The target is a putative pre-16S rRNA nuclease from a Poribacteria bacterium. Its binding site is a mostly helical surface where hydrophobic side chains lie among charged and polar ones.

Target sequence: MAILLGLDVGDIRIGVALSDELGVAAHPLCTLTRKNRKVDLIAIADLVSIHKVERVIIGLPISLDGSIGTQAEKVQKFAQRLENVIDIPIEFQDERFTTAEAEDILQELNKDTKEQKELIDEVSAVIILTDYLNQDRETTTAASTNNT

The starting design is an 85-residue minibinder: SKEERKKEKRKAIEYYKEIEKNIDNFSNEDKLKTGKEGFEFLVNFDDDDDEDEDDEDEDEEEEELDNKMLGLAYNFYRIYKSALQ

Folding the sequences together gives this model.
């Protein structure tokens, strides 16, 4: 199956998760500390190459009312620029409705240590990718098949 | 100025494309040095403050130059990584 990369793009750090070879479960991979736009994009492209990633899933922090705020716009711009260095699809995952279990995990990790802050970003990326994988298994493809 | 910046970008692109053509003739030590230096130069070209480019990237030529510089930067990064092995 396809290996997917999940991204939680923040202002200071990018949390990174990777799917397993079966495309069923997501695991934390790393946290990148942002340096500048080009360096950040190349770091992601390198992870795509190293892990043979076939699709990138980026969490999109849409406001609860469905509007696109400043943070979501920054994420969309990052994805637009990432498309210029990788040749695999990029998709967004709506972050509005995290499960209660995911929220509990994030709150437990939200203790005041640097290691825990990086772990929070990685767990957020795992949640993004897990939600995507669950929705993808529902097989709600909008496109009809090309040439059966 | 914007025109002077574009001119400097074109010069950098031409310079590093020429180095890329000749990279196979470099020793492994020179590949390491050139790969790292090329990567660092290209990713830091517009100084450390890229935020002003969000609204000013509407110029199609400059956007194309920035994409070429990004692609070249990645190529030099890969040269560096390959030489580390």
């Amino acid at each position: 199956m396809a290996i997917l990369l999940g991204l939680d793009v923040g202002d200071i750090r990018i949390g990174v998760a990777l799917s397993d070879e079966l495309g069923v479960a997501a695991h934390p991979l790393c946290t990148l500390t942002r340096k500048n736009r080009k360096v950040d994009l190349i770091a992601i492209a390198d992870l795509v190459s190293i892990h043979k990633v076939e699709r990138v899933i980026i969490g999109l922090p849409i406001s609860l009312d469905g509007s696109i705020g400043t943070q979501a716009e920054k994420v969309q711009k990052f994805a637009q620029r990432l498309e210029n260095v990788i040749d695999i699809p990029i998709e967004f995952q709506d972050e509005r409705f995290t499960t209660a279990e995911a929220e509990d995990i994030l709150q437990e990790l939200n203790k005041d240590t640097k290691e825990q802050k990086e772990l929070i970003d990685e767990v957020s990326a795992v949640i993004i990718l897990t939600d995507y994988l669950n929705q993808d298994r529902e097989t709600t493809t909008a496109a009809s098949t090309n040439n059966t | 100025s914007k025109e002077e910046r574009k001119k400097e970008k074109r010069k950098a692109i031409e310079y590093y494309k020429e180095i890329e053509k000749n990279i196979d003739n470099f020793s492994n030590e020179d590949k390491l040095k050139t790969g790292k230096e090329g990567f660092e130069f290209l990713v830091n070209f517009d100084d450390d403050d890229d935020e002003d480019e969000d609204d000013e990237d509407e110029d199609e030529e400059e956007e194309e130059l920035d994409n070429k510089m990004l692609g070249l930067a990645y190529n030099f990064y890969r040269i560096y990584k390959s030489a580390l092995q």

The site takes in the target's loop residue N36 and two helical stretches, R37 to S49 and K74 to V85, which the binder faces mainly with helices 2 and 4. All structures and outcomes here are computed predictions, not measurements.

## Trial 1: L42Q/Y74V

How does L42Q/Y74V alter the way the binder recognises the target?

Result: Predicted recognition worsens sharply. Binder Y74, on helix 4, lies against target I42 and A45 and hydrogen-bonds to the A45 backbone, while binder L42, on helix 2, only grazes target K38. The variant has no reliable bound arrangement. Losing the tyrosine is a plausible cause, though the two mutations are not separated. The starting design stays.

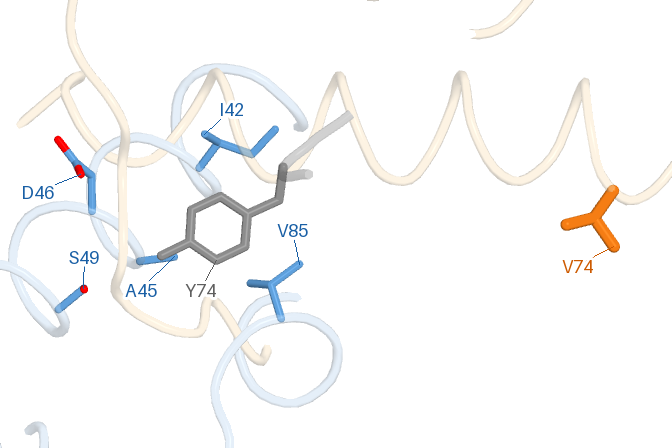
Y74V, with the variant laid onto the earlier pose, shows the old side chain in gray, the new in orange and target I42, A45, D46, S49 and V85 in blue. Each close-up shows one of several predicted models, with close polar atoms joined by dashes; the text counts only contacts that most of the models share.

## Trial 2: Y74I

Would Y74I be a step backward for this binder?

Result: Yes, modelled binding is far worse, and the binder cannot be placed with confidence. Isoleucine is hydrophobic but lacks the ring and hydroxyl that tyrosine offers target I42 and A45. Greasiness alone seems insufficient here.

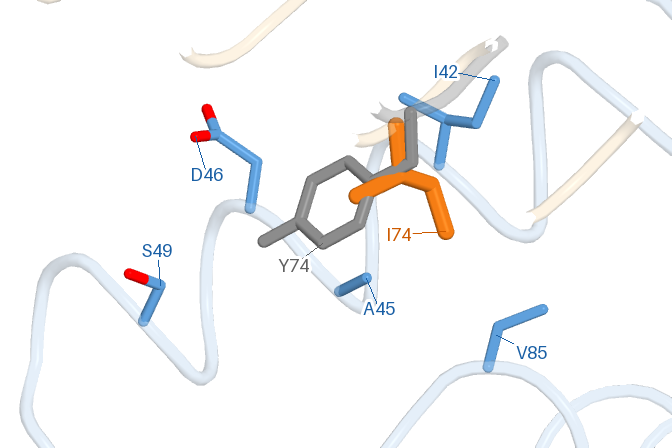
Y74I is shown with target I42, A45, D46, S49 and V85.

## Trial 3: E53D/A73I

Should E53D/A73I be avoided?

Result: Yes, predicted binding drops steeply. Binder E53, in a loop, has no lasting target contact, and A73, on helix 4, just brushes target I42. No dependable complex emerges. The bulkier isoleucine may crowd the interface, but the loop mutation could also contribute.

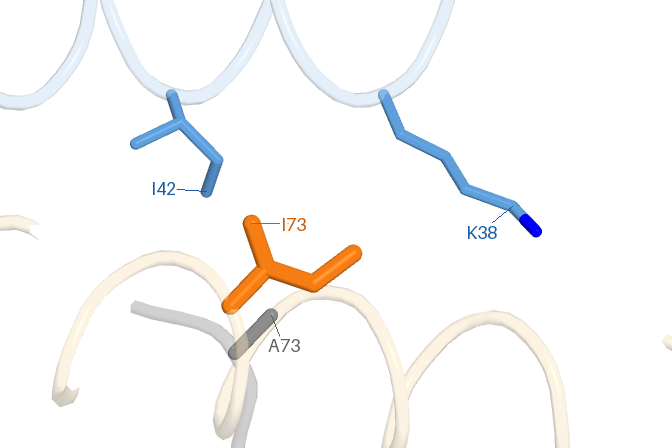
A73I is shown beside target K38 and I42.

## Trial 4: A12Q

Does binding rise after A12Q?

Result: Yes, it is predicted to rise. Neither alanine nor glutamine at this helix 1 position keeps contact with the target. Elsewhere, binder V43 gains a backbone hydrogen bond to target N36, so the benefit may be indirect, by a route the contacts do not reveal. A12Q is carried forward.

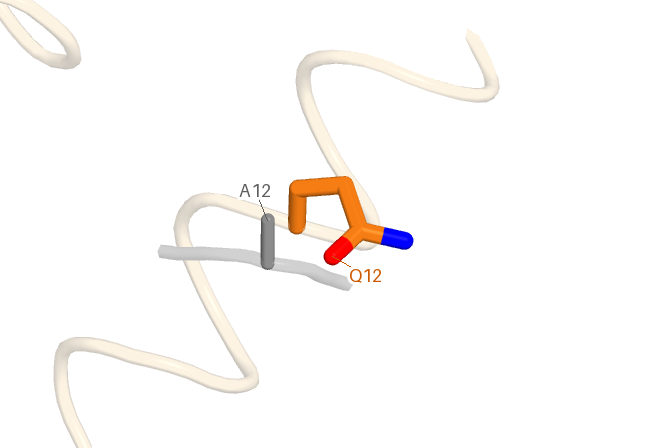
A12Q is shown with no target residue close enough to draw.

## Trial 5: D54W/Y74V

What is the verdict on D54W/Y74V?

Result: Strongly detrimental, by prediction. Binder loop residue D54 initially formed a salt bridge with target R81, but has no steady partner in the best design so far. Y74V again removes the ring beside target I42 and A45, and again no convincing complex forms. Together with Y74I, this points toward the missing tyrosine.

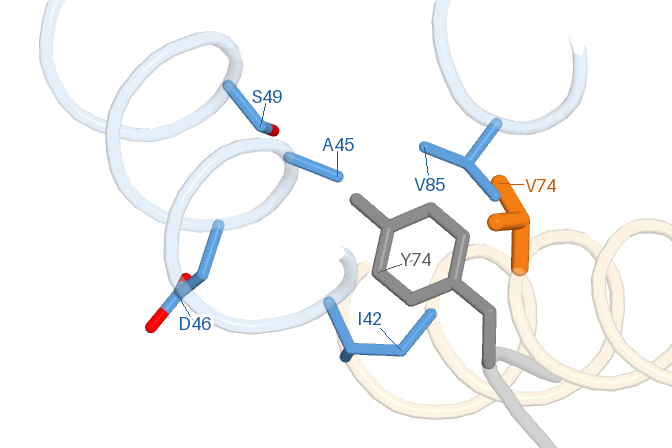
Y74V is shown facing target I42, A45, D46, S49 and V85.

## Trial 6: V43M

Does the V43M variant retain less affinity than the best design so far?

Result: Yes, it is expected to retain far less. Binder V43, on helix 2, nestles against target K38 and V39 and makes a backbone hydrogen bond to N36. With methionine, the binder's placement becomes uncertain, suggesting that this spot suits a short, branched side chain better than a long, flexible one.

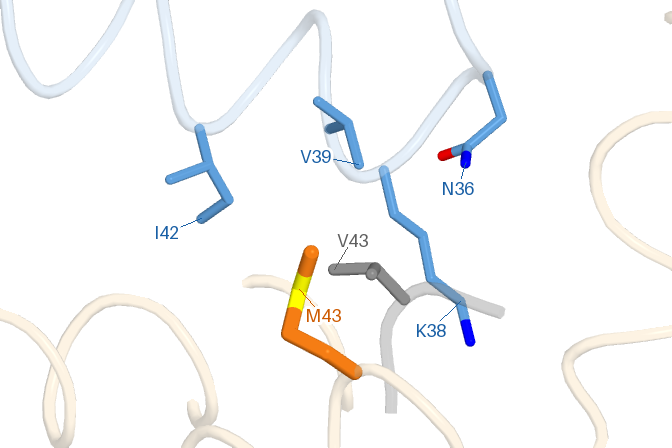
V43M is shown among target N36, K38, V39 and I42.

## Trial 7: N67H

How does N67H change recognition of the target?

Result: Modelled recognition becomes much worse. Binder N67, on helix 4, rests against target N84 and hydrogen-bonds to it, whereas histidine hardly meets it. Binder Y74 gains contact with target D46, but V43 loses its backbone bond to target N36. The rigid ring probably cannot reproduce the fit between the two asparagines.

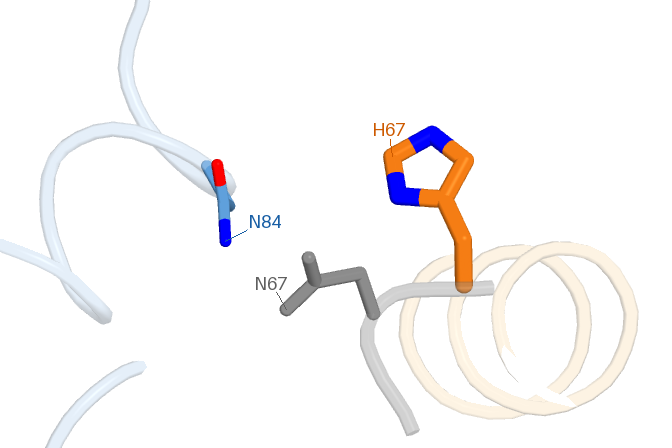
N67H is shown opposite target N84.

## Trial 8: L70F

Would L70F set this binder back?

Result: Yes, predicted binding worsens. On helix 4, both leucine and phenylalanine touch target K38, L41, I42 and V85, but the surroundings change. Binder N67 loses its hold on target N84, and V43 its bond to target N36, while Y74 gains packing and a backbone hydrogen bond with target D46. The larger ring may nudge the binder out of position.

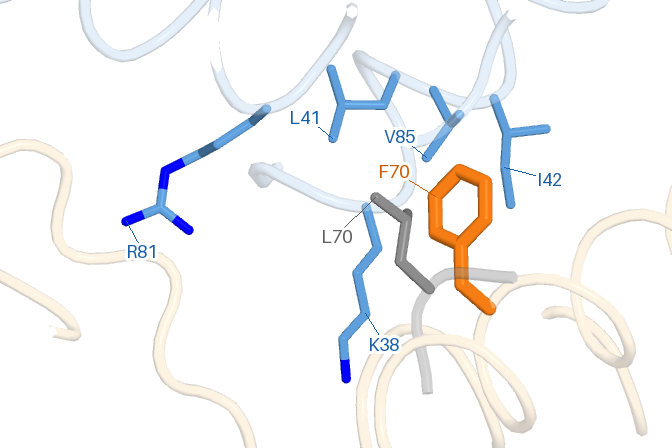
L70F is shown with target K38, L41, I42, R81 and V85.

## Trial 9: F39Y

Is F39Y a mutation to avoid?

Result: No, it boosts predicted binding. This helix 2 residue leans on target I42 before and after. Tyrosine keeps the aromatic ring and adds a hydroxyl, which might suit a partly exposed position, although no new contact explains the gain. F39Y joins A12Q in the best design so far.

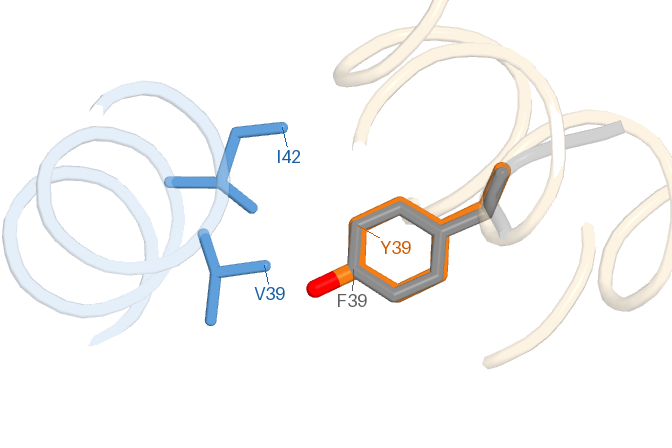
F39Y is shown next to target V39 and I42.

## Trial 10: V43N/L70W

Does V43N/L70W make binding rise?

Result: No, computed binding falls a long way, leaving no trustworthy pose. Asparagine puts a polar amide where binder V43 met target K38 and V39. Tryptophan adds bulk where binder L70 met target K38, L41, I42 and V85, and where phenylalanine was already unfavorable. Either or both could be responsible.

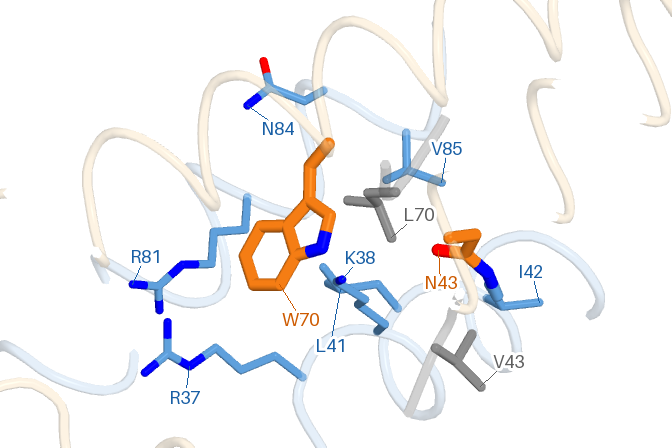
V43N/L70W is shown with target residues including K38, L41, I42 and V85.

## Trial 11: D50H/E63W

What is the verdict on D50H/E63W?

Result: Neutral, in the prediction. On binder helix 3, H50 reaches target N36, where aspartate had no stable contact. On helix 4, W63 lies against target Q80 and R81, where glutamate only skimmed Q80. The added contact brings no clear benefit, and neither mutation is kept.

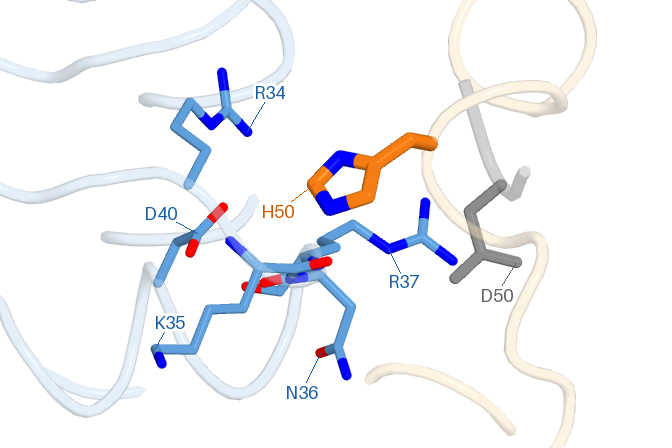
D50H is shown near target R34, K35, N36, R37 and D40.

## Trial 12: D50Y/D55E

Does D50Y/D55E leave less affinity than the best design so far has?

Result: No, expected affinity is about the same. Binder position 50 has no consistent partner with either side chain, and the longer E55, in a loop, only just reaches target K77. Such marginal contact fits the flat outcome, and the pair is left behind.

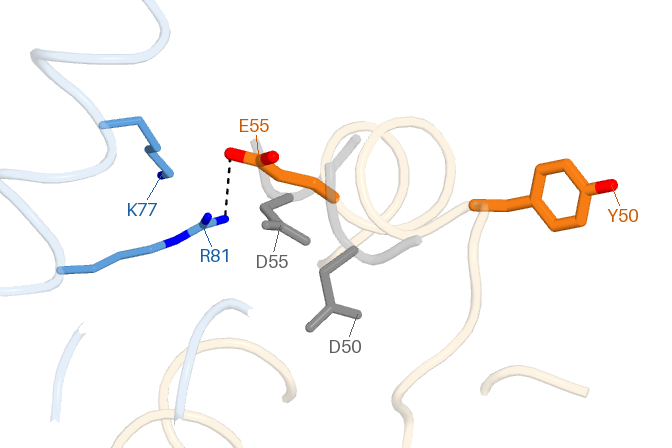
D50Y/D55E is shown with target K77 and R81, the old binder laid onto the new pose.

## Trial 13: V43T

How does V43T affect the binder's recognition of the target?

Result: Predicted recognition is essentially unchanged. Threonine preserves the packing against target K38 and V39 and the backbone bond to N36. It has nearly valine's shape, so, set beside V43M, this suggests that shape matters more here than a purely hydrophobic surface. Valine stays.

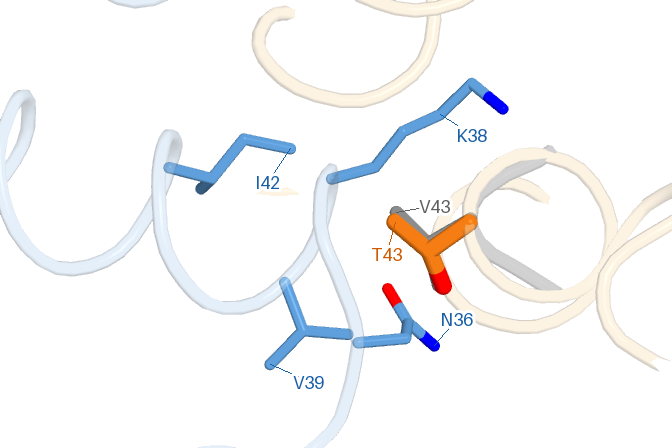
V43T is shown among target N36, K38, V39 and I42.

## Trial 14: Y39W

Would Y39W be a step backward?

Result: Yes, modelled binding worsens greatly. Binder Y39 sits against target I42, but tryptophan makes only glancing contact despite its size. The position appears to accommodate the single ring of phenylalanine or tyrosine better than a fused pair.

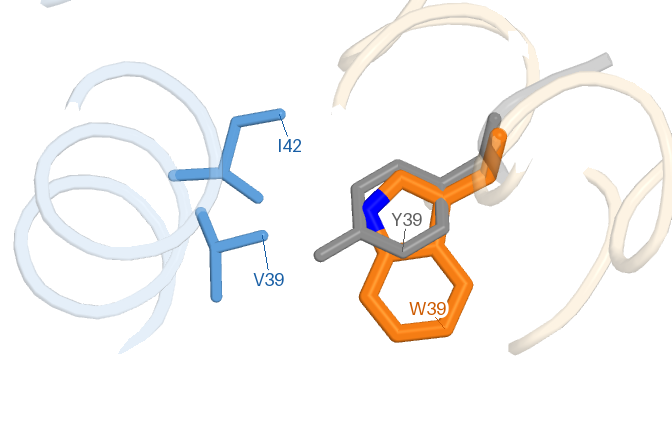
Y39W is shown next to target V39 and I42.

## Trial 15: E63F/A73K

Should E63F/A73K be avoided?

Result: Yes, predicted binding drops heavily. These helix 4 residues start with faint contacts, E63 to target Q80 and A73 to target I42, and the variant finds no credible fit. An aromatic residue at 63 was tolerated in trial 11, so suspicion falls on the long, charged lysine, though it is not tested alone.

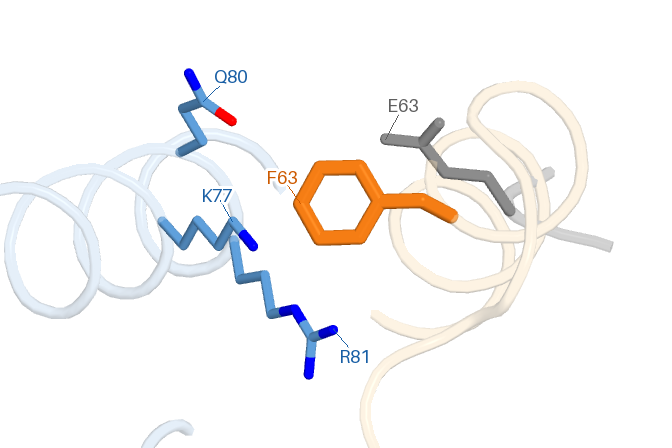
E63F is shown with target K77, Q80 and R81.

## Trial 16: D50W/Y77R

Does binding rise after D50W/Y77R?

Result: No, it is predicted to fall sharply. Binder Y77, on helix 4, contacts target I42 and D46 and hydrogen-bonds to D46. Arginine keeps both neighbors and forms a salt bridge with D46. Binder W50 also reaches target D11 and R34, and binder D48 gains a salt bridge with target R37. These contacts do not explain the loss.

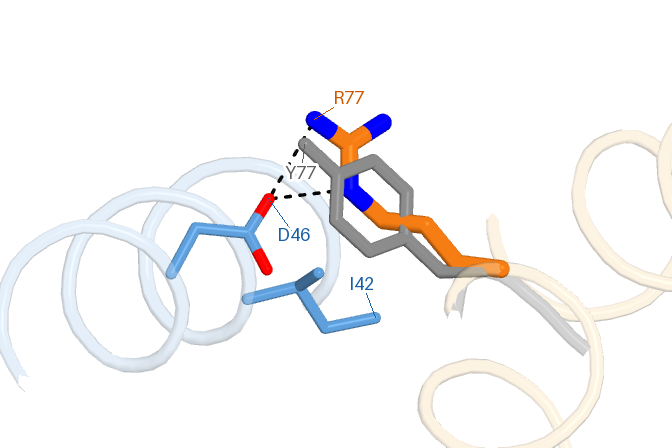
Y77R is shown beside target I42 and D46.

## Trial 17: F45D/Y77R

What is the verdict on F45D/Y77R?

Result: Highly detrimental to computed binding. Binder loop residue 45 goes from brushing target K38 to forming a salt bridge with it, and R77 again pairs with target D46. Y77R is common to this trial and the previous one, hinting that a charge pair cannot replace the aromatic ring beside target I42, but neither trial isolates it.

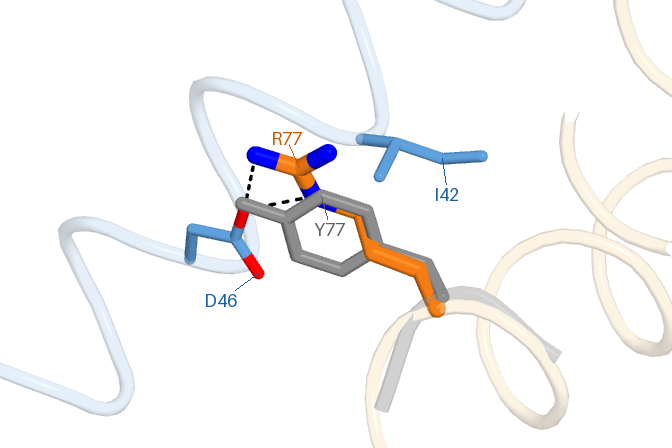
Y77R is shown with target I42 and D46.

## Trial 18: D47A/G71V

Does the D47A/G71V variant retain less affinity than the best design so far?

Result: No, it is predicted to hold more. Binder position 47, on helix 3, grazes target N36 either way. On helix 4, V71 meets target N84, where glycine had no steady contact. Binder E63 gains a salt bridge with target K77 and Y74 reaches target V85, while N44 loses its hydrogen bond to target N36. Valine may fill a gap or steady the helix, but the credit belongs to the pair, and both are kept.

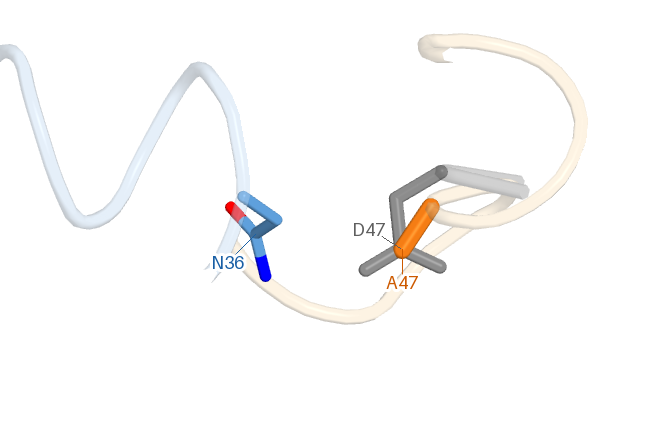
D47A is shown near target N36.

## The final design

The overall best design carries A12Q/F39Y/D47A/G71V. It has a confidently modelled interface and is predicted to bind far better than the start.

Final sequence: SKEERKKEKRKQIEYYKEIEKNIDNFSNEDKLKTGKEGYEFLVNFDADDDEDEDDEDEDEEEEELDNKMLVLAYNFYRIYKSALQ

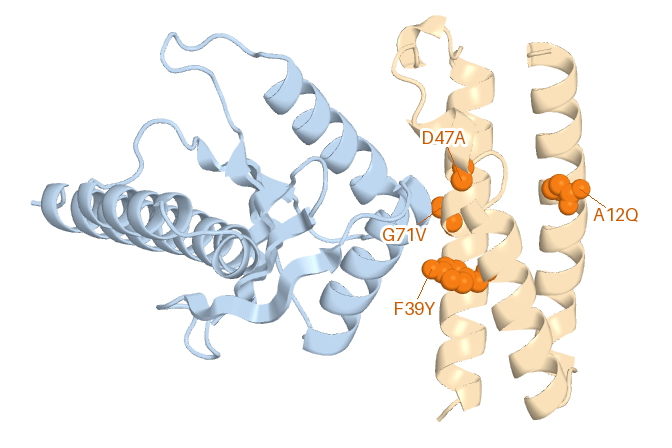
The whole final complex shows the target in pale blue, the binder in pale orange and side chains that differ from the start as orange spheres.

## What this target wants

The predictions favor a binder that surrounds target I42 with tyrosines at 39, 74 and 77 and leucine at 70. Binder Y74 and Y77 combine packing with hydrogen bonds, to the target's A45 backbone and D46 respectively. Binder position 43 suits a small, branched valine or threonine against target K38 and V39, and position 67 suits asparagine opposite target N84.

Around this core, the predictions favor glutamine at 12 and the pairing of A47 with V71. In the final model, binder D50 forms salt bridges with target R37 and K38, and binder E63 with target K77, although both positions tolerated replacement earlier.

The predictions argue against aliphatic replacements for binder Y74, tryptophan at 39, methionine at 43, histidine at 67 and aromatic rings at 70. Larger residues at 73 and arginine at 77 also look risky, though that evidence comes only from paired mutations. On this surface, a well-fitted side chain appears to matter more than extra bulk or an added salt bridge.